# Editing a minibinder against a DUF309 protein

The target is a DUF309 domain-containing protein from Herpetosiphon: MNEQEHWQGFITAFNEERFVDGVLQLEELWFPSRNDLYRGLIRLSVALNQLRLGIVDSPRQLLASAYDMLAPFETNQHNLDIRRIREYIQDCASLIPADLRTGQGRIDWDLVPRIQL

The starting design is a 92-residue minibinder: SEISEMTKEELKEKLEEIKEKLEEAEELSEDEREEGIEIIEEIFQIIHKNRKVAEENGVDLSKLIGVGWYALDKKDFKLLKNMVEEFEAKLN

Backbone model:
């Protein structure tokens, strides 16, 4: 598969909330390029998958990392709206209480904001 | 770059090599941490290329990927080693 096919595979999987499939597509893009756009999107996708599973400990840190890593990419080759995505990351992070213990909290996935890329 | 799909036995051997590298990485100084990052990236490629074998043996791929990317953010080589040990144990 070529670069564009992996990118479309990521977009499709992400928008269907198949986050592991999307991460695998992003890894095909990230490994040869080491582009931090893809690393940031991987962190976001992993964090959303953890929220979907009701895990609250590590998604907060992954969301913060993704927020910072995506900052330089407001102009990018895919015309992805990074500002909107970073605002979305902040909305998701606001759902996670700062004082939860590792592996002890749960989040109702139906209450997590949705985004379409 | 040359990572291809492996047999179950090849994967076990590769995971043992990685576990040894992670044990060494736990002793790394700050100047040597780039080698640790390369080990982590190799782990991700191996998981990606061998997800079918992993799933057939009962590995929770969603958990493995989540723990892996979290450990990379924390540079927690002990957590990565424990993850690799769990993966390896599923292949026995």

The site is mostly helical. The target offers nonpolar side chains such as L24, W30, F31, I42 and V46, mixed with charged and polar ones such as E27, E28, R34, R43 and Q61. The binder meets them with its second and third helices.

Every structure, contact and outcome here comes from computation, and nothing has been measured. Each step is compared with the running best, initially the starting design, and edits always refer to the binder.

## Step 1: K8Y/K63Y

Neither K8 in the binder's helix 1 nor K63 in helix 3 keeps steady contact with the target. Which way does affinity move when both become tyrosine?

Downward, in the prediction, and the variant has no reliable bound pose. The contacts don't explain this loss. The starting design stays.

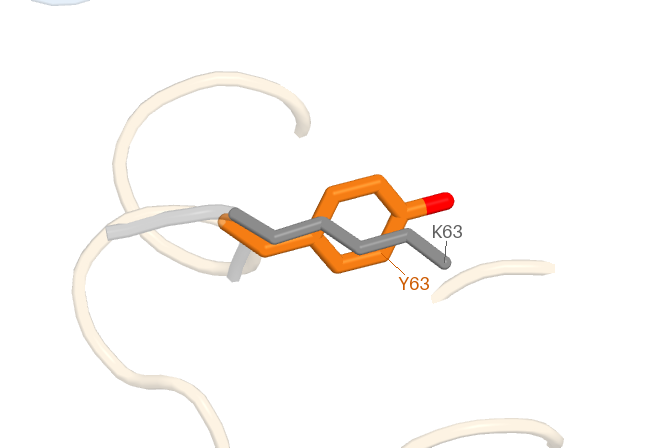
K63Y, with the old side chain gray and the new one orange; target residues are blue in these close-ups, but none is near enough to appear here. These views use one predicted model apiece and draw its polar contacts as dashes; the text counts only contacts that most of the models share.

## Step 2: E38K/W69Y/Y70K

In helix 3, W69 hydrogen-bonds to target E27 and lies against W30, I42, R43 and V46, while Y70 rests on target S58 and Q61. E38 in helix 2 has no lasting contact. If we introduce E38K/W69Y/Y70K, should we expect improvement?

No, expect a steep decline, so the edits are dropped. No convincing pose emerges. Changing two contacting rings at once may cost too much packing, but no single edit can be blamed.

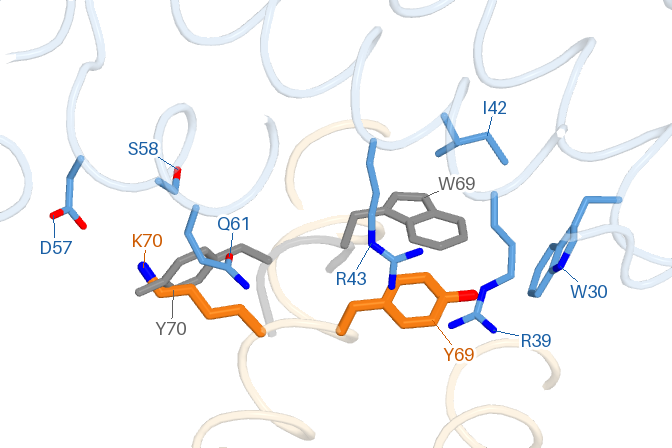
W69Y and Y70K laid onto the earlier design's pose, near target W30, I42, R43, S58 and Q61.

## Step 3: Y70L/D73E

Binder Y70 touches target S58 and Q61. A turn along helix 3, D73 forms a salt bridge with target R43 and a hydrogen bond with Q61. What is the binding outcome of Y70L/D73E?

A predicted reduction, with the placement uncertain. Glutamate keeps the charge, so its extra length or the missing ring at 70 may be responsible. Neither edit is kept.

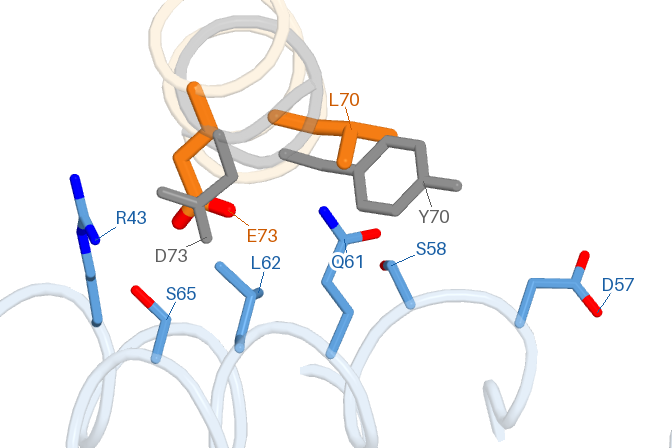
Y70L and D73E beside target R43, S58, Q61 and S65.

## Step 4: F44N/K49R/D73N

In helix 2, F44 grazes target E27 and K49 pairs with target E28. Binder D73 holds target R43 and Q61. What does F44N/K49R/D73N do to target engagement?

It probably weakens it, and the model settles on no clear pose. Asparagine cannot form a salt bridge at 73 and removes hydrophobic bulk at 44, either of which could matter. The starting design remains the running best.

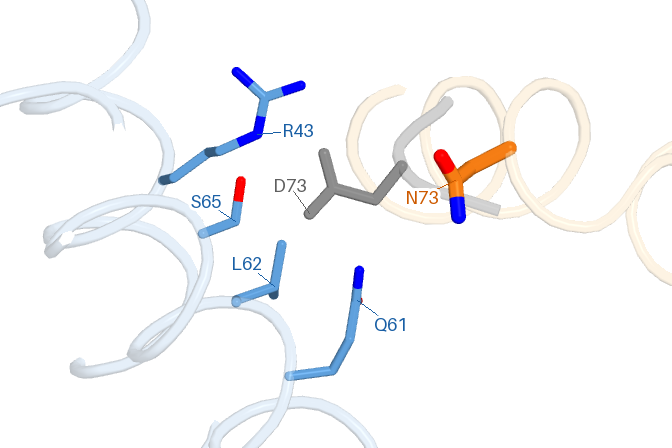
D73N superimposed on the earlier design's pose, with target R43, Q61, L62 and S65.

## Step 5: W69E

The binder's W69 spans target W30, I42, R43 and V46 while hydrogen-bonding to E27. Where does affinity go with W69E alone?

Sharply downward, by prediction, with no dependable pose. Glutamate removes the ring and would bring negative charge to a partly nonpolar patch beside target E27, likely a double penalty. W69 stays.

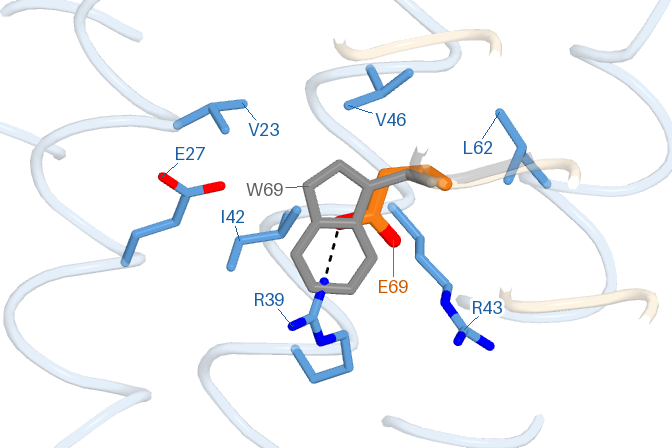
W69E among target E27, I42, R43 and V46.

## Step 6: S62Q/I65L

On helix 3, S62 hydrogen-bonds to target N49, and I65 brushes target V20, V23, L24 and V46. Should we expect S62Q/I65L to help?

No, expect a large decline, and the pair is discarded. The binder cannot be placed with confidence. Both edits preserve chemical character, which suggests that length or shape matters at one or both positions.

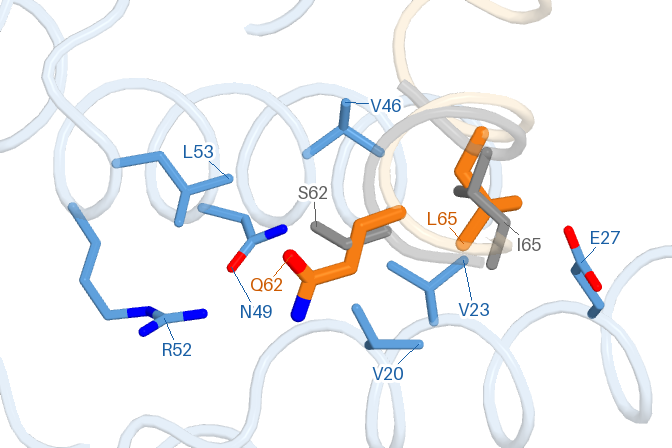
S62Q and I65L facing target V20, V23, V46 and N49.

## Step 7: D73L

Binder D73 leans on target R43 and Q61, with a salt bridge to the first and a hydrogen bond to the second. What comes of D73L?

A large predicted improvement, making this the running best. L73 packs against target Q61, L62 and S65. Elsewhere, binder I65 settles onto target L24, and binder K74 gains a hydrogen bond to target Q61. Leucine's packing may outweigh the lost salt bridge, since a charged group pays a price for shedding water.

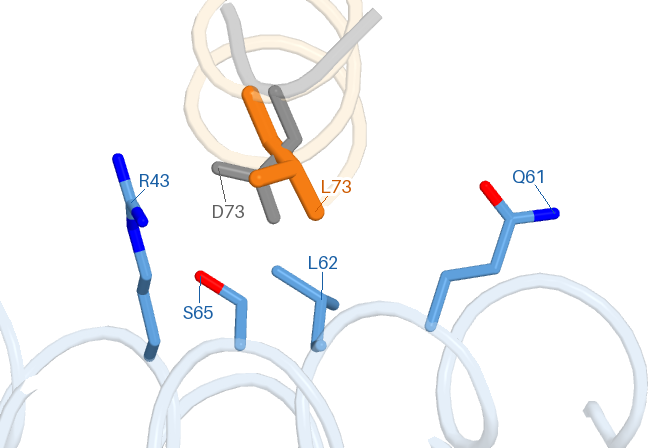
D73L with target R43, Q61, L62 and S65.

## Step 8: S62F/I65F

Binder S62 still bonds to target N49, and binder I65 now rests on target L24. How does engagement respond to S62F/I65F?

It is predicted to be much weaker, without a trustworthy pose. Two rings may crowd this stretch of helix 3, and phenylalanine cannot replace serine's hydrogen bond. The D73L design stands.

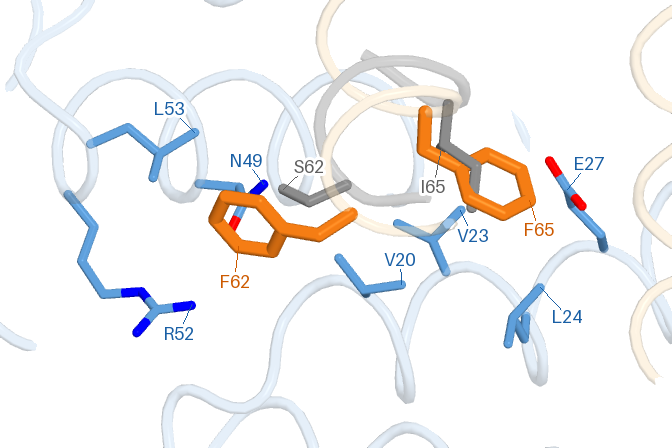
S62F and I65F near target V20, V23, L24 and N49.

## Step 9: L72D

L72 sits in the binder's helix 3 without steady target contact. Which direction does affinity take with L72D?

Far downward, as computed, and no clear pose remains. Lost contacts cannot account for this, though aspartate is a poor helix former and might unsettle the binder itself. The edit is dropped.

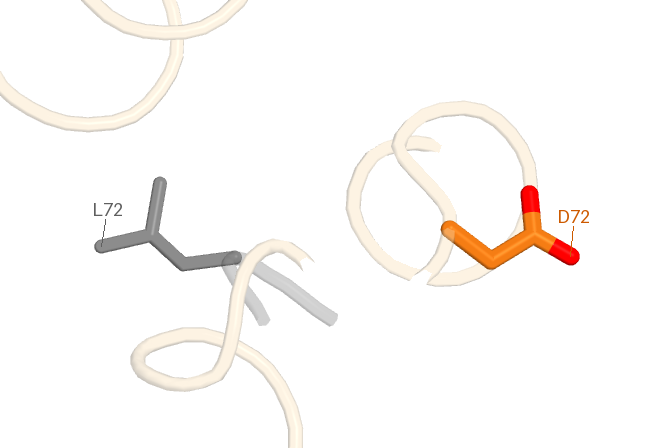
L72D laid onto the earlier design's pose, with no target residue close enough to draw.

## Step 10: R51V/Y70I/L73Y

R51 in helix 2 lies on target L24. Binder Y70 touches target S58 and hydrogen-bonds to Q61, while binder L73 covers target Q61, L62 and S65. Would R51V/Y70I/L73Y improve the binder?

No, expect a severe decline, leaving the running best unchanged. V51 loses touch with the target, I70 meets target S58 and L62, and Y73 meets target R43 and S65. Binder L61 picks up target V20, but I65 and K74 lose their packing on target L24 and Q61, respectively. The new contacts apparently fail to repay these losses.

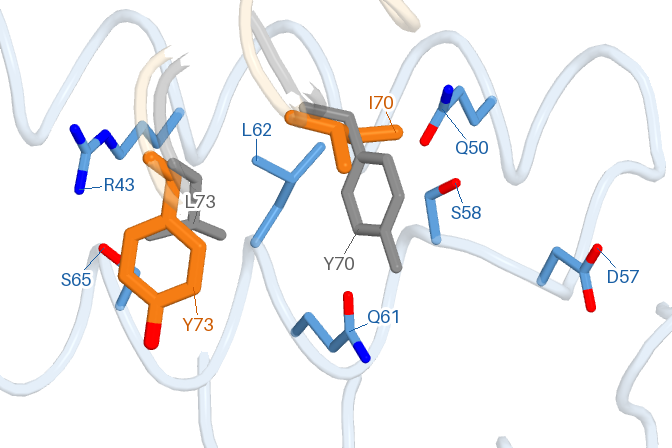
Y70I and L73Y against target R43, S58, Q61, L62 and S65.

## Step 11: L61I/S62I

In helix 3, L61 skims target V20 and L24, and its neighbor S62 bonds to target N49. What is the result of L61I/S62I?

A large reduction in predicted binding, with the pose unresolved. Losing serine's hydroxyl could contribute, as could putting two beta-branched residues side by side in a helix. Neither is carried forward.

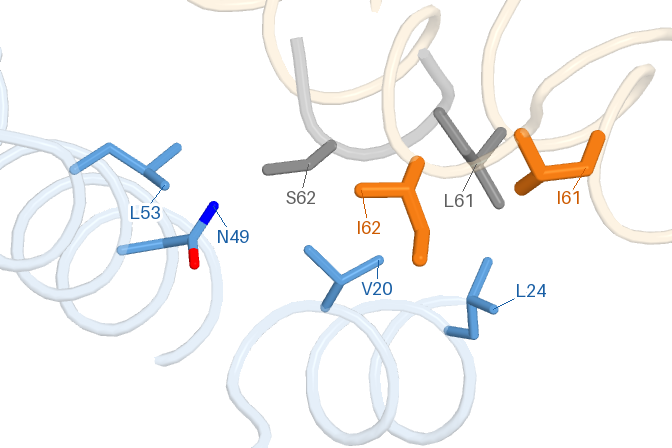
L61I and S62I beside target V20, L24, N49 and L53.

## Step 12: Q45E/W69Y/L73D

Q45 in helix 2 rests on target F31. Binder W69 bonds to target E27 and touches W30, R39, I42 and V46, while binder L73 contacts target Q61, L62 and S65. What does Q45E/W69Y/L73D mean for engagement?

Stronger engagement is predicted, and all three edits enter the running best. E45 keeps target F31 and adds a salt bridge to R34 in a target loop. Y69 retains the bond to target E27 and packs against W30, I42 and R43. D73 regains its bridge to target R43 and bonds to S65. Binder I65 trades target L24 for V23, and binder K74 loses its hydrogen bond to target Q61.

The added charge pairs may help, though no edit is isolated. Tyrosine is evidently workable at 69, despite appearing in step 2, and the best residue at 73 may depend on its neighbors.

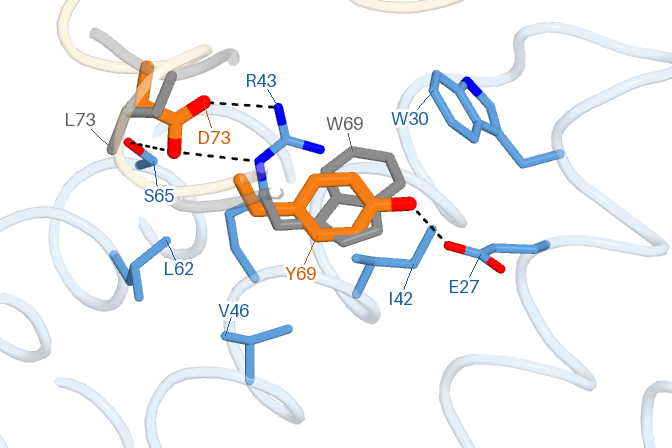
W69Y and L73D with target E27, W30, I42, R43 and S65.

## Step 13: H48V/Y69R/Y70Q

H48 in helix 2 touches target L24 and F31 and hydrogen-bonds to E27 and E28. Binder Y69 engages target E27, W30, I42 and R43, and binder Y70 lies on target S58 and Q61. Which way does H48V/Y69R/Y70Q move affinity?

Steeply downward in the model, which finds no secure pose. Removing three contacting rings probably costs both packing and well-placed hydrogen bonds. The running best holds.

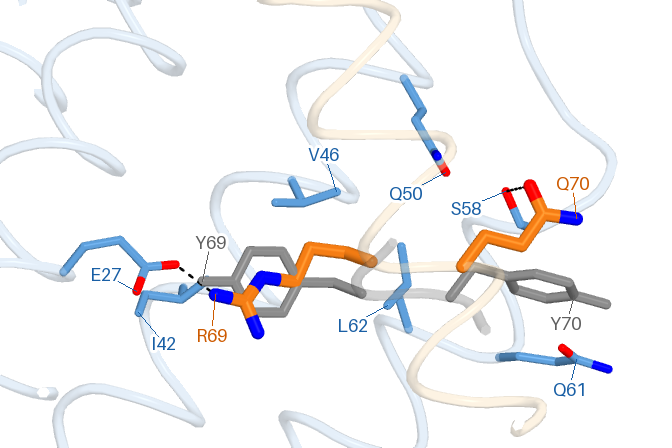
Y69R and Y70Q near target E27, I42, S58 and Q61.

## Step 14: F44L/L72W

Binder F44 now packs against target F31, while binder L72 only just reaches target R43. Should we expect a gain from F44L/L72W?

Yes, improvement is expected, and this becomes the running best. W72 spreads over target W30, R39 and R43, while L44 merely brushes target F31. Binder D73 adds contact with target Q61, and binder E41 loses a salt bridge to target R39. Tryptophan's broad face suits aromatic and arginine neighbors and plausibly helps, though the two edits are not tested separately.

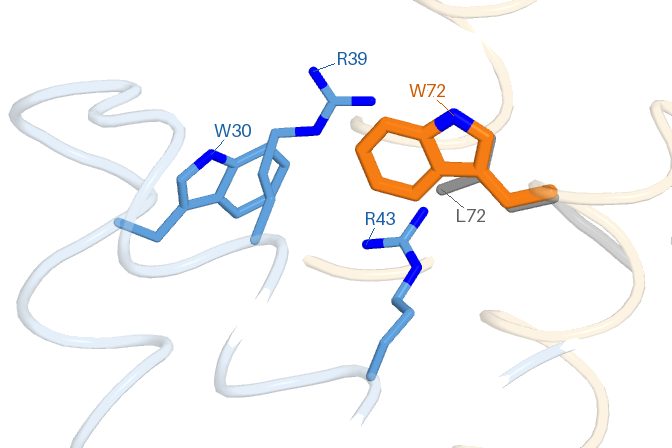
L72W beside target W30, R39 and R43.

## Step 15: L61N/Y69F

Binder L61 sits on target L24, and binder Y69 bonds to target E27 while touching I42 and R43. What is the binding outcome of L61N/Y69F?

A large predicted reduction, so both are dropped. The pose shifts: N61 has no steady contact, F69 meets target I42 and V46 without bonding to E27, and binder I65 leaves target V23. The missing hydroxyl at 69 and the lost nonpolar contact at 61 are both plausible causes.

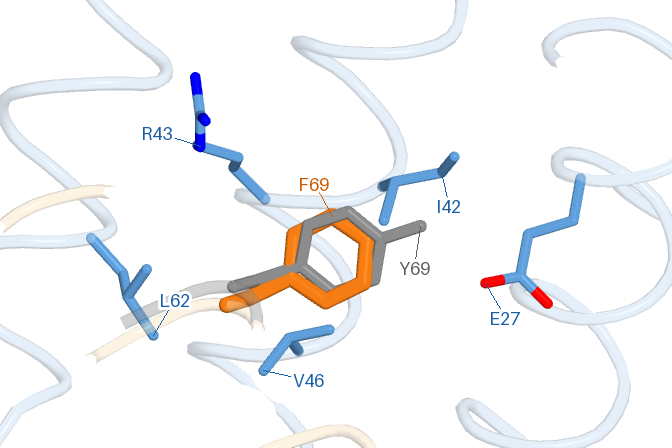
Y69F among target E27, I42, R43 and V46.

## Step 16: D73Y

Binder D73 bridges to target R43, touches Q61 and hydrogen-bonds to S65. What happens to engagement with D73Y?

It is expected to weaken greatly, and D73 stays. Y73 lies against target Q61 and S65, but the salt bridge is gone. Binder Y69 gains packing on target E27 and V46, yet both it and W72 lose target R43, and Y70 loses target Q61. Since uncharged leucine does well here in step 7, the ring's bulk seems a likelier problem than lost charge alone.

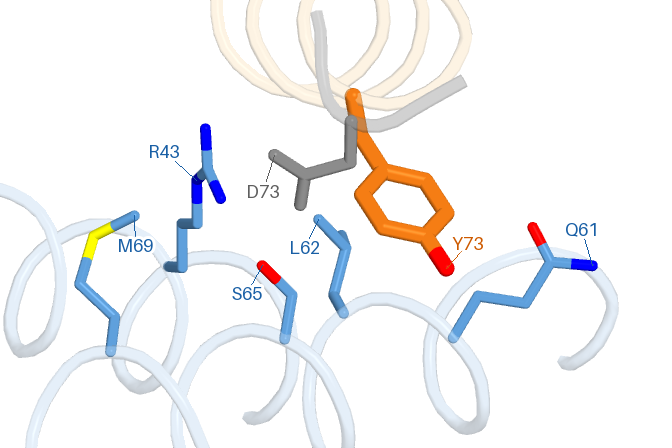
D73Y with target R43, Q61, S65 and M69.

## Step 17: E45D/R51D/L61A

Binder E45 touches target F31 and pairs with R34, while binder R51 and L61 both rest on target L24. Where does E45D/R51D/L61A send affinity?

Far downward, according to the prediction, with no reliable pose. All three side chains get shorter and may fall short of their partners. The edits are set aside.

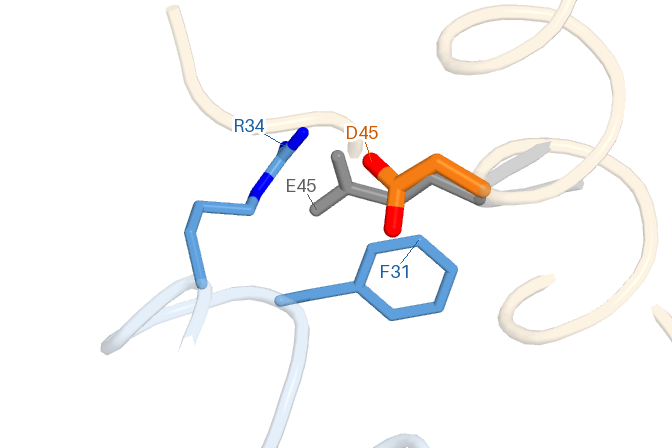
E45D overlaid on the earlier design's pose, with target F31 and R34.

## The best design and what the target wants

The overall best comes from step 14. It differs from the start by F44L/Q45E/W69Y/L72W and is predicted to bind far better.

Its sequence is: SEISEMTKEELKEKLEEIKEKLEEAEELSEDEREEGIEIIEEILEIIHKNRKVAEENGVDLSKLIGVGYYAWDKKDFKLLKNMVEEFEAKLN

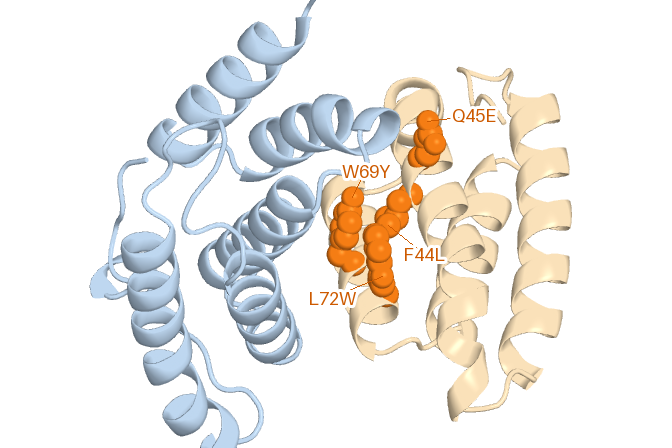
The whole final complex, with the target pale blue, the binder pale orange and the side chains that differ from the start as orange spheres.

On the binder's helix 2, the predictions favor glutamates at 41 and 45, which pair with target R34 while packing on W30 and F31. They also favor keeping H48, which hydrogen-bonds to target E27 and E28, and R51, which reaches target L24.

On helix 3, they favor an aromatic hydrogen-bond donor at 69, tyrosine or tryptophan, facing target E27. The best design adds W72 across target W30, R39 and R43, and keeps Y70 and K74 against target Q61. Nonpolar L61 and I65 cover target L24 and V23, and the small S62 bonds to target N49. Position 73 accepts aspartate or leucine, depending on the surrounding design.

The clearest things to avoid, each predicted from a single edit, are glutamate at 69, aspartate at 72 and tyrosine at 73. Larger residues at 62, replacements for Y70 and shorter side chains at 51 or 61 also fare poorly, but only ever appear alongside other edits, so those warnings are less certain.